Nanobody replacements against an Acidobacteriaceae DUF4142 protein

A glutamine on one of the target's helices lay at the heart of this site, within hydrogen-bonding reach of both CDR1 and CDR3 of the starting nanobody. The target was a DUF4142 domain-containing protein from Acidobacteriaceae, or possibly one domain of it. Every structure and binding effect described here was a computational prediction, not a measurement.

Target sequence: MNRMLTCVCCLALAVPAFGQKKAEKAGGDQQFIEMAAQTDMVEANLGQLAASNGDAQPVKDFAQTLVTDHTSDYNQLKTIAQQANLNVPDAIDATHNKAMIDPMQKLKGAAFDKKYIQDMIAGHEKAIAMYKKESTMAQSDAIKSYATAALPVLQKHLDAAKELAKAKPSAKPAQ

Starting nanobody: QVQLVESGGGLVQPGRSLRLSCAASGYDFRKLIMAWYRQAPGKQRELVASISSGGSTNYADSVKGRFTISRDNGKNTVYLQMNSLKPEDTAVYYCNVKFFSYWGQGTQVTVSS

The predicted pose of the binder on its target:
């Protein structure tokens, strides 16, 4: 009879305790994985958009680096989350679409570049803070190690974005 | 705004093949990570295969060895060759740029005797 096996999640402290215990047990780690995955998906989305909507070649080259690095990171998150029995979202949620994606869709040229770089600086500063916290507070050793290892890459991205922000885009040739 | 048009779906018997096509416009296709997804009735949409701008491919375990994703940058087109089709492959198939949130109508694939 499989009623005990099919109800292992039900047996595990009843269904209401299961839902609450899942959130509580994975609260920090699950929330971190969700936000990290949203960051990766947003960065890869916008980096691909920059190929068409961006203007300066150095900005487009930076954007391609973010596509590559954040796509690779997203795949790594899926593996790490699976090992920790955590869930990785597979789509950008409504909040991130509204805040990060939609405003960029109709921008082109120098206006796209300016906002894209500003958003990448702010997003990476936020991500570094989140990853630093998780690198010390994660319940999963795998997630702690992942967060620690990701910090140098995020810092390189931030530094590159800050360098691009120093450039003088208003003098760029029309041709 | 990218425009993506899927085609090539149909009704086929188990064991047969289909080739799906997806024509893309409105973006620099060469820089896009293209992907095929599918959604069976009552199920969540799932990634089937992706192909990077450099040609690197990834596949869902359920389709490895049977499906092949490819791209033709000269035609702004991504393909999904589906061999050895099973009833479990029945779904609406969608192409998209990986991580983009807008979806077309898709193309129906039905594998049934």
């Amino acid at each position: 009879m499989n009623r005990m096996l099919t109800c292992v999640c039900c047996l595990a402290l009843a269904v209401p305790a299961f839902g609450q215990k899942k959130a509580e047990k994975a609260g920090g780690d699950q929330q971190f994985i969700e936000m990290a995955a949203q960051t990766d998906m947003v960065e890869a989305n916008l980096g691909q958009l920059a190929a068409s909507n961006g203007d300066a070649q150095p900005v487009k080259d930076f954007a391609q680096t973010l596509v590559t690095d954040h796509t690779s990171d997203y795949n790594q998150l899926k593996t790490i989350a699976q090992q920790a029995n955590l869930n990785v979202p597979d789509a950008i949620d409504a909040t991130h679409n509204k805040a990060m994606i939609d405003p960029m869709q109709k921008l082109k040229g120098a206006a796209f570049d300016k906002k894209y770089i500003q958003d990448m600086i702010a997003g990476h500063e936020k991500a570094i803070a989140m990853y630093k916290k998780e690198s010390t507070m994660a319940q999963s050793d795998a997630i702690k190690s992942y967060a620690t290892a990701a910090l140098p890459v995020l810092q390189k991205h931030l530094d590159a974005a800050k360098e691009l922000a120093k450039a003088k885009p208003s003098a760029k040739p029309a041709q | 705004q990218v425009q993506l048009v899927e085609s090539g779906g149909g009704l086929v018997q188990p064991g047969r093949s289909l080739r799906l096509s997806c024509a893309a416009s409105g973006y620099d296709f060469r820089k896009l990570i293209m992907a095929w997804y599918r959604q069976a009735p009552g199920k969540q949409r799932e990634l089937v295969a992706s192909i990077s701008s450099g040609g690197s491919t990834n596949y869902a375990d359920s389709v490895k060895g049977r499906f092949t994703i490819s791209r033709d940058n000269g035609k702004n087109t991504v393909y999904l060759q589906m061999n050895s089709l099973k009833p479990e492959d029945t779904a609406v198939y969608y192409c998209n740029v990986k991580f983009f949130s807008y979806w077309g109508q898709g193309t129906q694939v039905t594998v049934s005797s």

That glutamine, Gln48, bonded to the backbone of nanobody residues Ile33 and Lys98. In CDR1, Ile33 also rested on the target's Gln48, Val67 and Thr71, while Tyr27, Asp28 and Lys31 met target Leu49, Ser52 and Ala51 respectively. In CDR3, Phe99 sat against target Met41, Ala44, Thr71 and Tyr74, with its backbone bonded to Asn45. Its neighbour Phe100 covered target Asn45 and Gln48, and Ser101 hydrogen-bonded to target Asn97. Each candidate was made from, and compared with, the best design so far, called the template. All replacements were in the nanobody.

The first candidate changed tyrosine 27 to isoleucine, leucine 32 to alanine and valine 97 to leucine. By the model, it was far less likely to bind. Tyr27 had leaned on target Leu49, while Leu32 and Val97 had only grazed Gln48. No reliable complex emerged, so the loss could not be traced to a particular contact.

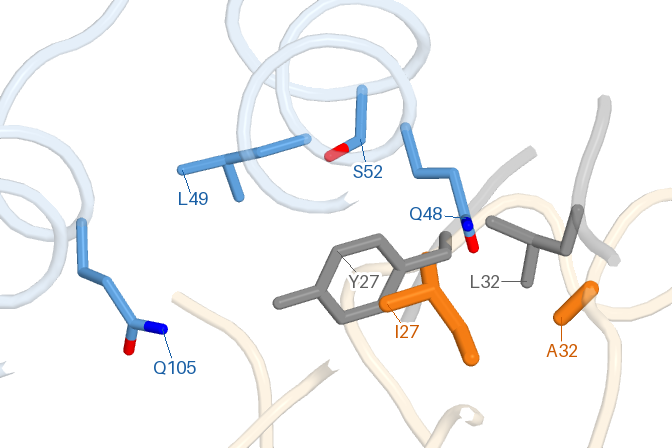
Tyrosine 27 to isoleucine and leucine 32 to alanine near target Gln48, Leu49 and Ser52, with old side chains gray, new ones orange and target residues blue. Dashes in these pictures mark polar contacts in a single prediction; the text goes by what most predictions agree on, which may be fewer bonds.

Changing lysine 31 to serine and lysine 98 to glutamate made predicted binding less likely. Ser31 merely brushed target Ala51 and Gln64, whereas the long lysine had lain against Ala51. Glu98 kept the backbone bond to Gln48, and Tyr27 gained contact with target Ser52. The thinner packing or the shift toward negative charge may have been responsible.

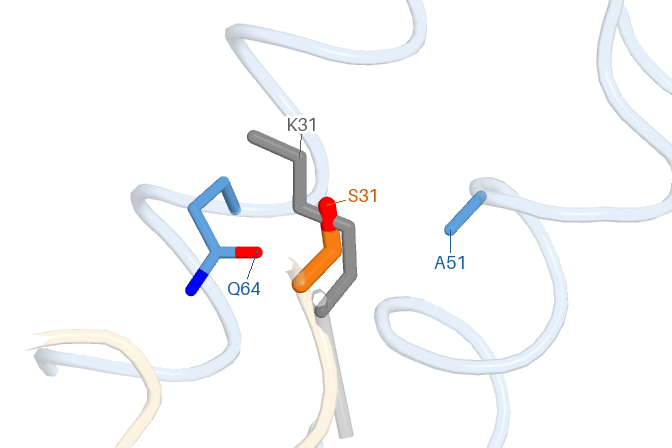
Lysine 31 to serine beside target Ala51 and Gln64.

With glycine 26 to tyrosine and phenylalanine 99 to methionine, the nanobody was much less likely to bind in the model, which could not place it with confidence. Gly26 in CDR1 had made no lasting target contact. Flexible methionine may have filled the patch around target Met41 and Tyr74 less well than a flat ring, although losing glycine could also have strained CDR1.

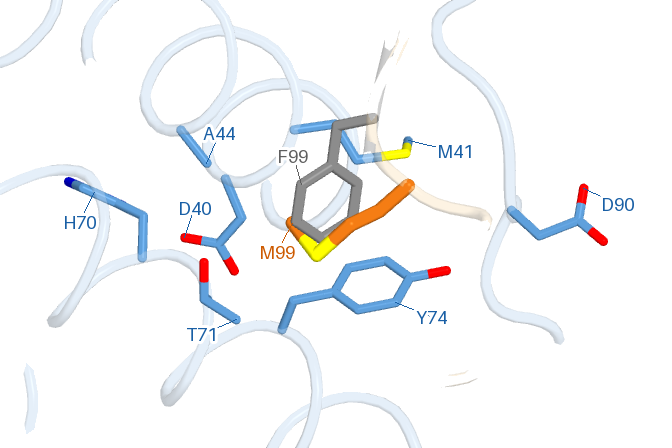
Phenylalanine 99 to methionine among target Met41, Ala44, Thr71 and Tyr74.

The next candidate paired aspartate 28 to phenylalanine with phenylalanine 99 to histidine, and its computed likelihood of binding fell sharply. Asp28 had bonded through its backbone to target Ser52, but there was no dependable structure in which to read the new contacts. Histidine, smaller and more polar than phenylalanine, plausibly suited the largely hydrophobic patch poorly.

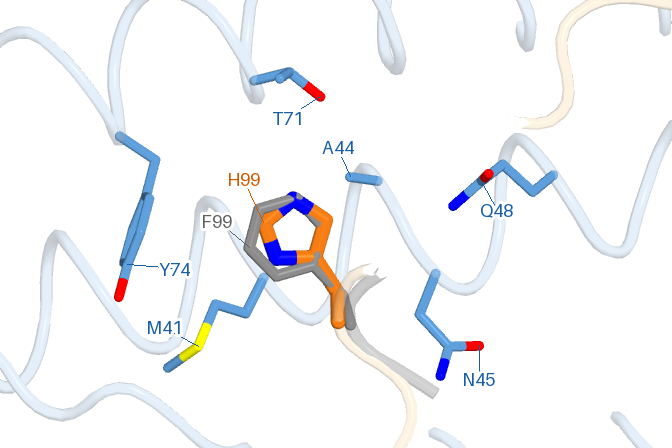
Phenylalanine 99 to histidine, laid onto the template's pose, with target Met41, Ala44, Thr71 and Tyr74.

Glycine 26 to alanine, isoleucine 33 to lysine and tyrosine 102 to isoleucine together left the design far less likely to bind, by the model. Its position on the target became uncertain. Of the original residues only Ile33 had been well engaged, as Tyr102 just skimmed target Asp102. A charge placed against target Val67 was one possible cause.

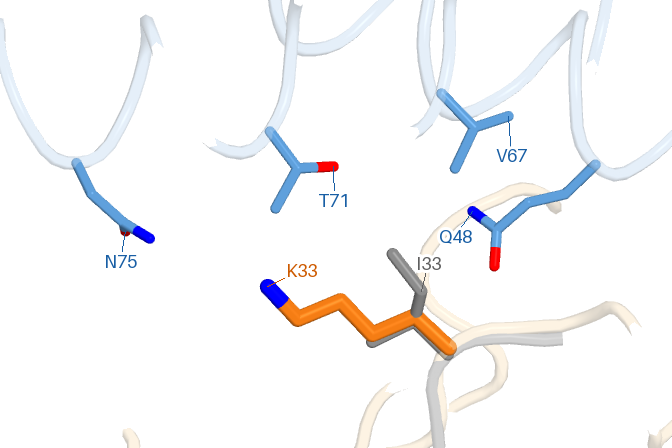
Isoleucine 33 to lysine, laid onto the template's pose, near target Gln48, Val67 and Thr71.

A candidate carrying tyrosine 27 to serine and isoleucine 33 to threonine was predicted to be much less likely to bind. It gave no trustworthy complex. Both replacements put small polar groups where larger side chains had covered target Leu49 and Val67, suggesting that CDR1 had given up too much hydrophobic surface.

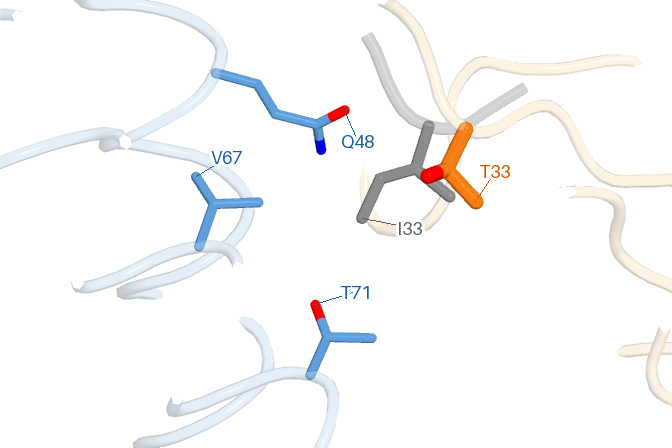
Isoleucine 33 to threonine beside target Gln48, Val67 and Thr71.

In CDR3, lysine 98 to arginine and serine 101 to arginine made the nanobody more likely to bind, by the model. Arg98 preserved the backbone bond to Gln48. Arg101 still hydrogen-bonded to target Asn97, but its longer side chain also lay along that residue and formed a salt bridge with target Asp102. These new contacts pointed to position 101, though neither replacement was tested alone. The candidate became the template, carrying both arginines forward.

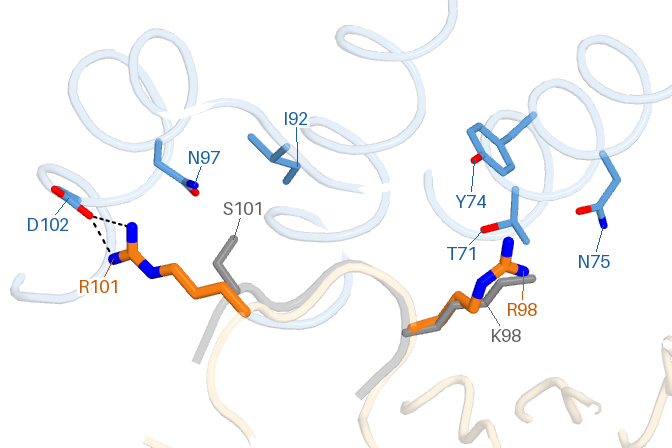
Serine 101 to arginine and lysine 98 to arginine, with target Tyr74, Asn75, Asn97 and Asp102.

Aspartate 28 to leucine, isoleucine 33 to glutamate and arginine 98 to methionine came next, and modelled binding became far less likely. The old residues had made backbone bonds to target Ser52 and Gln48, while the new ones could not be reliably located. Burying a carboxylate beside target Val67 would probably have been costly, but the other changes may have contributed.

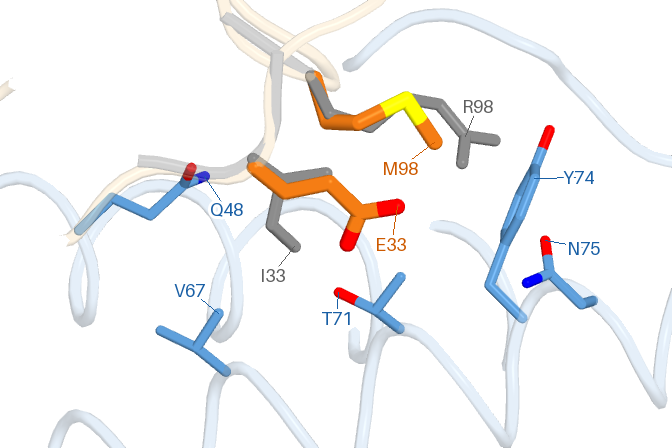
Isoleucine 33 to glutamate and arginine 98 to methionine, laid onto the template's pose, near target Gln48, Val67 and Asn75.

Another candidate combined isoleucine 33 to valine, phenylalanine 100 to glutamate and arginine 101 to asparagine. The model found it much less likely to bind. Valine, one carbon shorter, stayed on Gln48 but no longer reached target Val67 or Thr71. Glu100 exchanged ring packing for a hydrogen bond to target Asn45, and Asn101 left target Asn97 and Asp102 for a bond to the backbone of target Ile92. In CDR1, Lys31 gained a backbone bond to target Gln64 as Tyr27 came off Leu49. The new polar contacts apparently did not repay the lost packing and salt bridge.

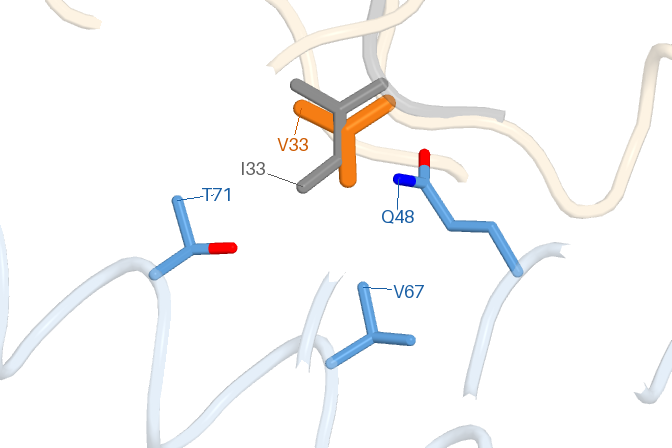
Isoleucine 33 to valine beside target Gln48, Val67 and Thr71.

After valine 97 to lysine and arginine 101 to serine, predicted binding was far less likely. No clear arrangement was found. Serine could not make the salt bridge to target Asp102, yet the starting design had formed an interface without it. That cast suspicion on Lys97, a long charged residue where valine had scarcely met Gln48.

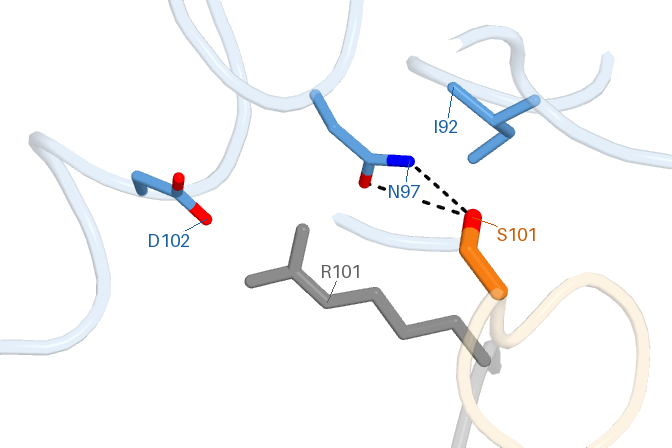
Arginine 101 to serine near target Ile92, Asn97 and Asp102.

Aspartate 28 to alanine, methionine 34 to leucine and phenylalanine 100 to threonine produced a candidate that was more likely to bind, by the model. Ala28 settled against target Ala51 in place of the backbone bond to Ser52. Position 34 had no steady target contact before or after, and Thr100 only brushed target Asn45 and Gln48, which the ring had covered. Arg98 gained a hydrogen bond to target Asn75, while Tyr27 left target Leu49 and Arg101 lost its hydrogen bond to Asn97. These mixed changes did not clearly explain the gain. All three replacements entered the template.

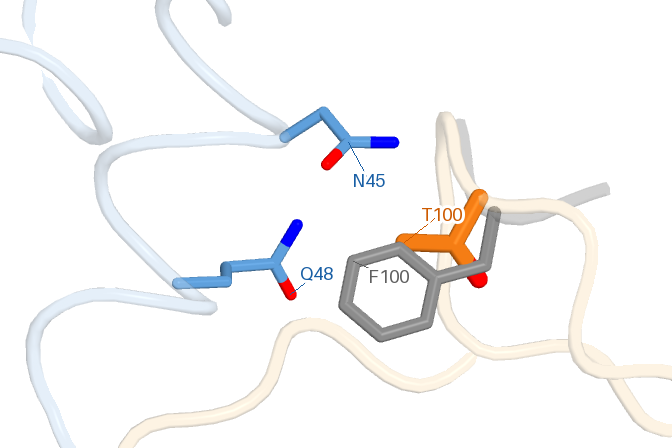
Phenylalanine 100 to threonine beside target Asn45 and Gln48.

On that template, alanine 28 to phenylalanine with arginine 98 to leucine made binding much less likely in the prediction. Phe28 spread over target Ala51 and Ser52, but the nanobody shifted, and Lys31 lost the contact it had with target Gln64 in the template. Leu98 retained the backbone bond to Gln48 but had no polar tip for target Asn75, which may have helped hold the earlier orientation.

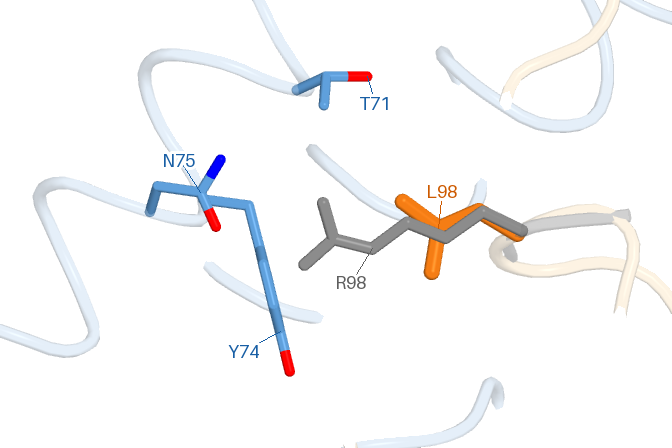
Arginine 98 to leucine near target Thr71, Tyr74 and Asn75.

The combination of lysine 31 to tyrosine, phenylalanine 99 to tryptophan and arginine 101 to valine was far less likely to bind, as modelled. Tyr31 and Trp99 kept their predecessors' partners, and Tyr27 gained a hydrogen bond to the backbone of target Ser52. Val101, however, lost target Asn97 and Asp102, and Arg98 let go of Asn75. Those losses seemed the likelier cause, although tryptophan's extra bulk could not be ruled out.

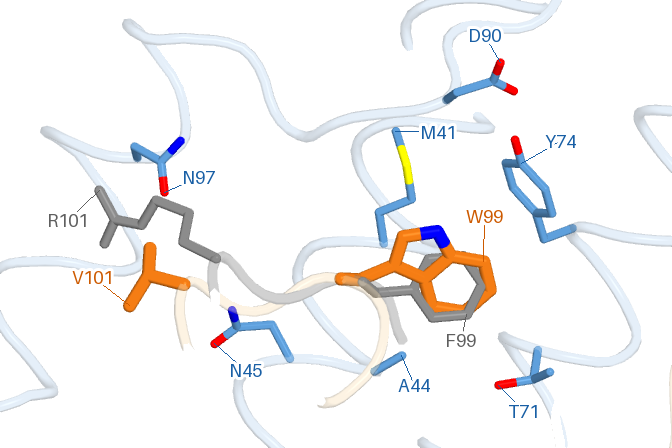
Phenylalanine 99 to tryptophan and arginine 101 to valine, with target Met41, Tyr74 and Asn97.

Isoleucine 33 to threonine, arginine 98 to leucine and arginine 101 to histidine greatly lowered the computed likelihood of binding. Thr33 held only Gln48, Leu98 traded the bond to target Asn75 for contact with Thr71, and His101 found no stable partner. The nanobody moved, taking Lys31 off target Gln64. Its framework residues Gln44 and Leu47 now met target Asn87 and Tyr74, and its Arg45 formed a salt bridge with target Asp90. Framework contacts evidently did not make up for the weakened loop contacts.

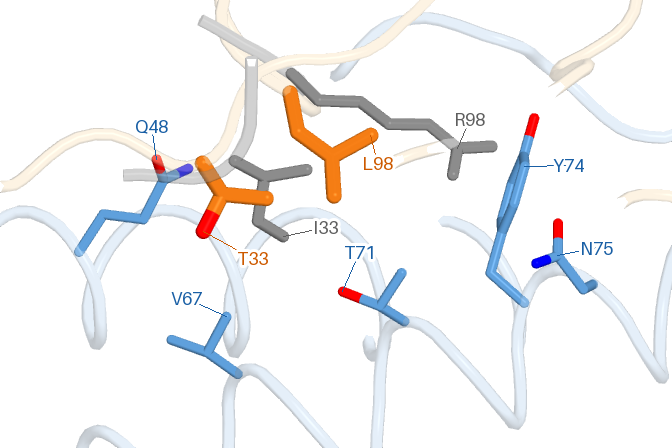
Isoleucine 33 to threonine and arginine 98 to leucine, with target Gln48, Val67, Thr71 and Asn75.

With isoleucine 33 to histidine and arginine 101 to glutamate, the design was much less likely to bind, by the model. His33 kept the backbone bond and touched target Val67, but no longer lay against Gln48 or Thr71, and Lys31 lost target Gln64. Glu101 had no lasting contact, as might be expected of an acid near the target's acidic Asp102.

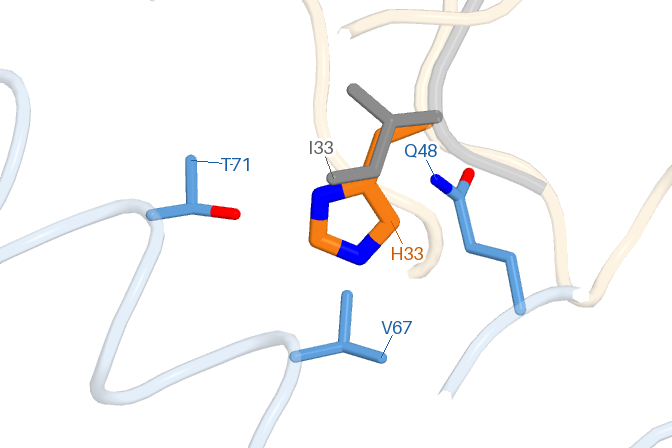
Isoleucine 33 to histidine beside target Gln48, Val67 and Thr71.

Isoleucine 33 to histidine was also paired with alanine 28 to leucine, giving a candidate predicted to be less likely to bind. His33 rested on target Gln48 and Val67 but missed Thr71, Leu28 only skimmed target Ala51 and Ser52, and Lys31 again lost Gln64. The milder decline with Arg101 intact supported a role for its salt bridge, though the two histidine candidates also differed at position 28.

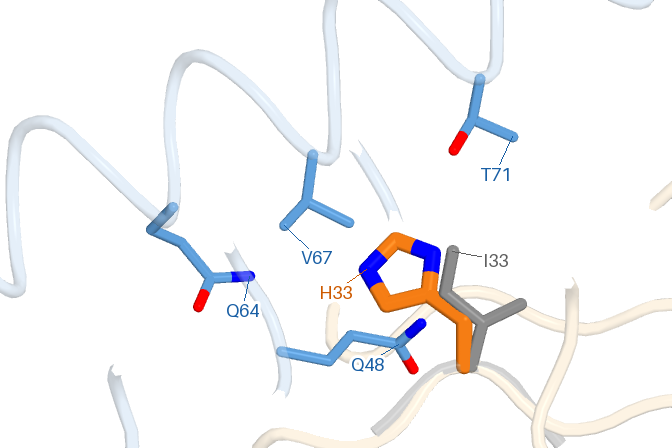
Isoleucine 33 to histidine with target Gln48, Gln64, Val67 and Thr71.

Asparagine 58 to aspartate, arginine 98 to leucine and threonine 100 to tyrosine left modelled binding far less likely. The complex was too uncertain to interpret. Asn58 in CDR2 had grazed target Asn75, the partner of Arg98, so two replacements may have disturbed the same spot. The third returned a bulky ring to a position near target Asn45 and Gln48.

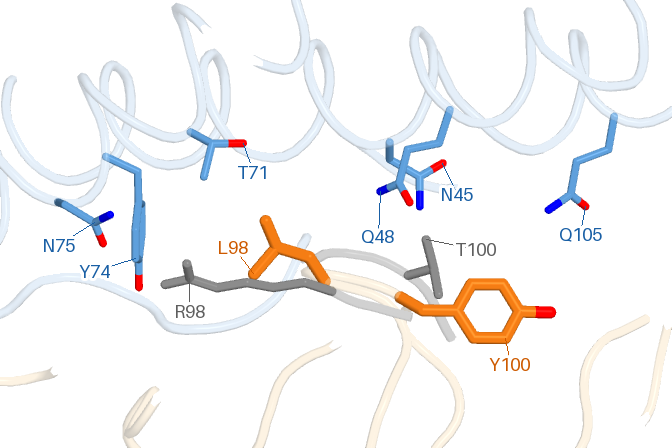
Arginine 98 to leucine and threonine 100 to tyrosine, with target Asn45, Gln48, Tyr74 and Asn75.

A candidate with tyrosine 27 to phenylalanine, serine 53 to threonine and phenylalanine 99 to serine was, by the model, much less likely to bind. It could not be placed reliably. The first two changes were conservative, at residues that had rested on target Ser52 and, from CDR2, brushed target Gln64. Removing the ring from the target's Met41 and Tyr74 patch was the more probable cause.

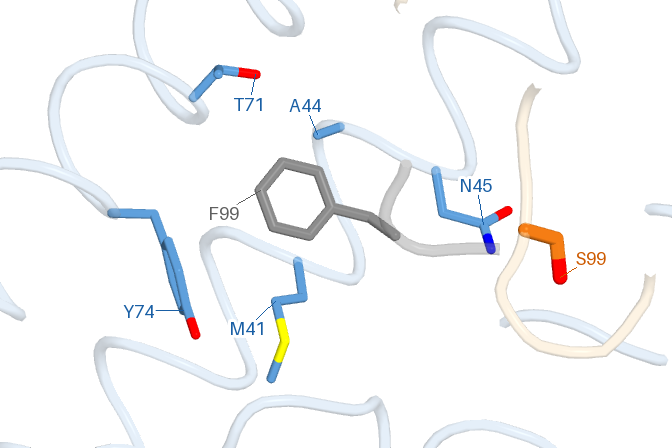
Phenylalanine 99 to serine, laid onto the template's pose, among target Met41, Ala44, Thr71 and Tyr74.

The best design overall carried aspartate 28 to alanine, methionine 34 to leucine, lysine 98 to arginine, phenylalanine 100 to threonine and serine 101 to arginine. By the model, it was far more likely to bind than the starting nanobody, and its interface was predicted with confidence.

Final nanobody: QVQLVESGGGLVQPGRSLRLSCAASGYAFRKLILAWYRQAPGKQRELVASISSGGSTNYADSVKGRFTISRDNGKNTVYLQMNSLKPEDTAVYYCNVRFTRYWGQGTQVTVSS

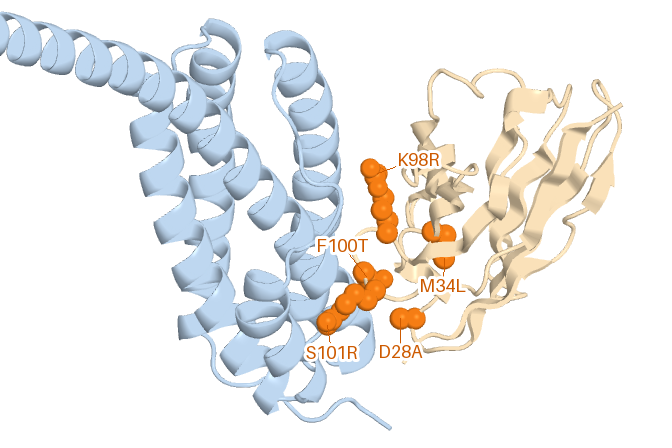
The whole final complex, with the target pale blue, the nanobody pale orange and side chains that differ from the start as orange spheres.

The predictions favored a binder that held target Gln48 and Asn45 through backbone hydrogen bonds and set two closely fitting hydrophobic side chains beside them: isoleucine at 33 against target Val67 and Thr71, and phenylalanine at 99 against target Met41, Ala44, Thr71 and Tyr74. Around these they favored long basic residues, with Arg101 reaching target Asn97 and Asp102, Arg98 reaching target Asn75, and Lys31 lying on target Ala51 and Gln64. Tyr27 remained against target Ser52, and small side chains sufficed at 28 and 100. They disfavored candidates with a shorter, polar or charged residue at 33, any tested substitute for Phe99, bulk at 28, or loss of the positive charge at 98 or 101. Because replacements always came in groups, each of these preferences remained an inference.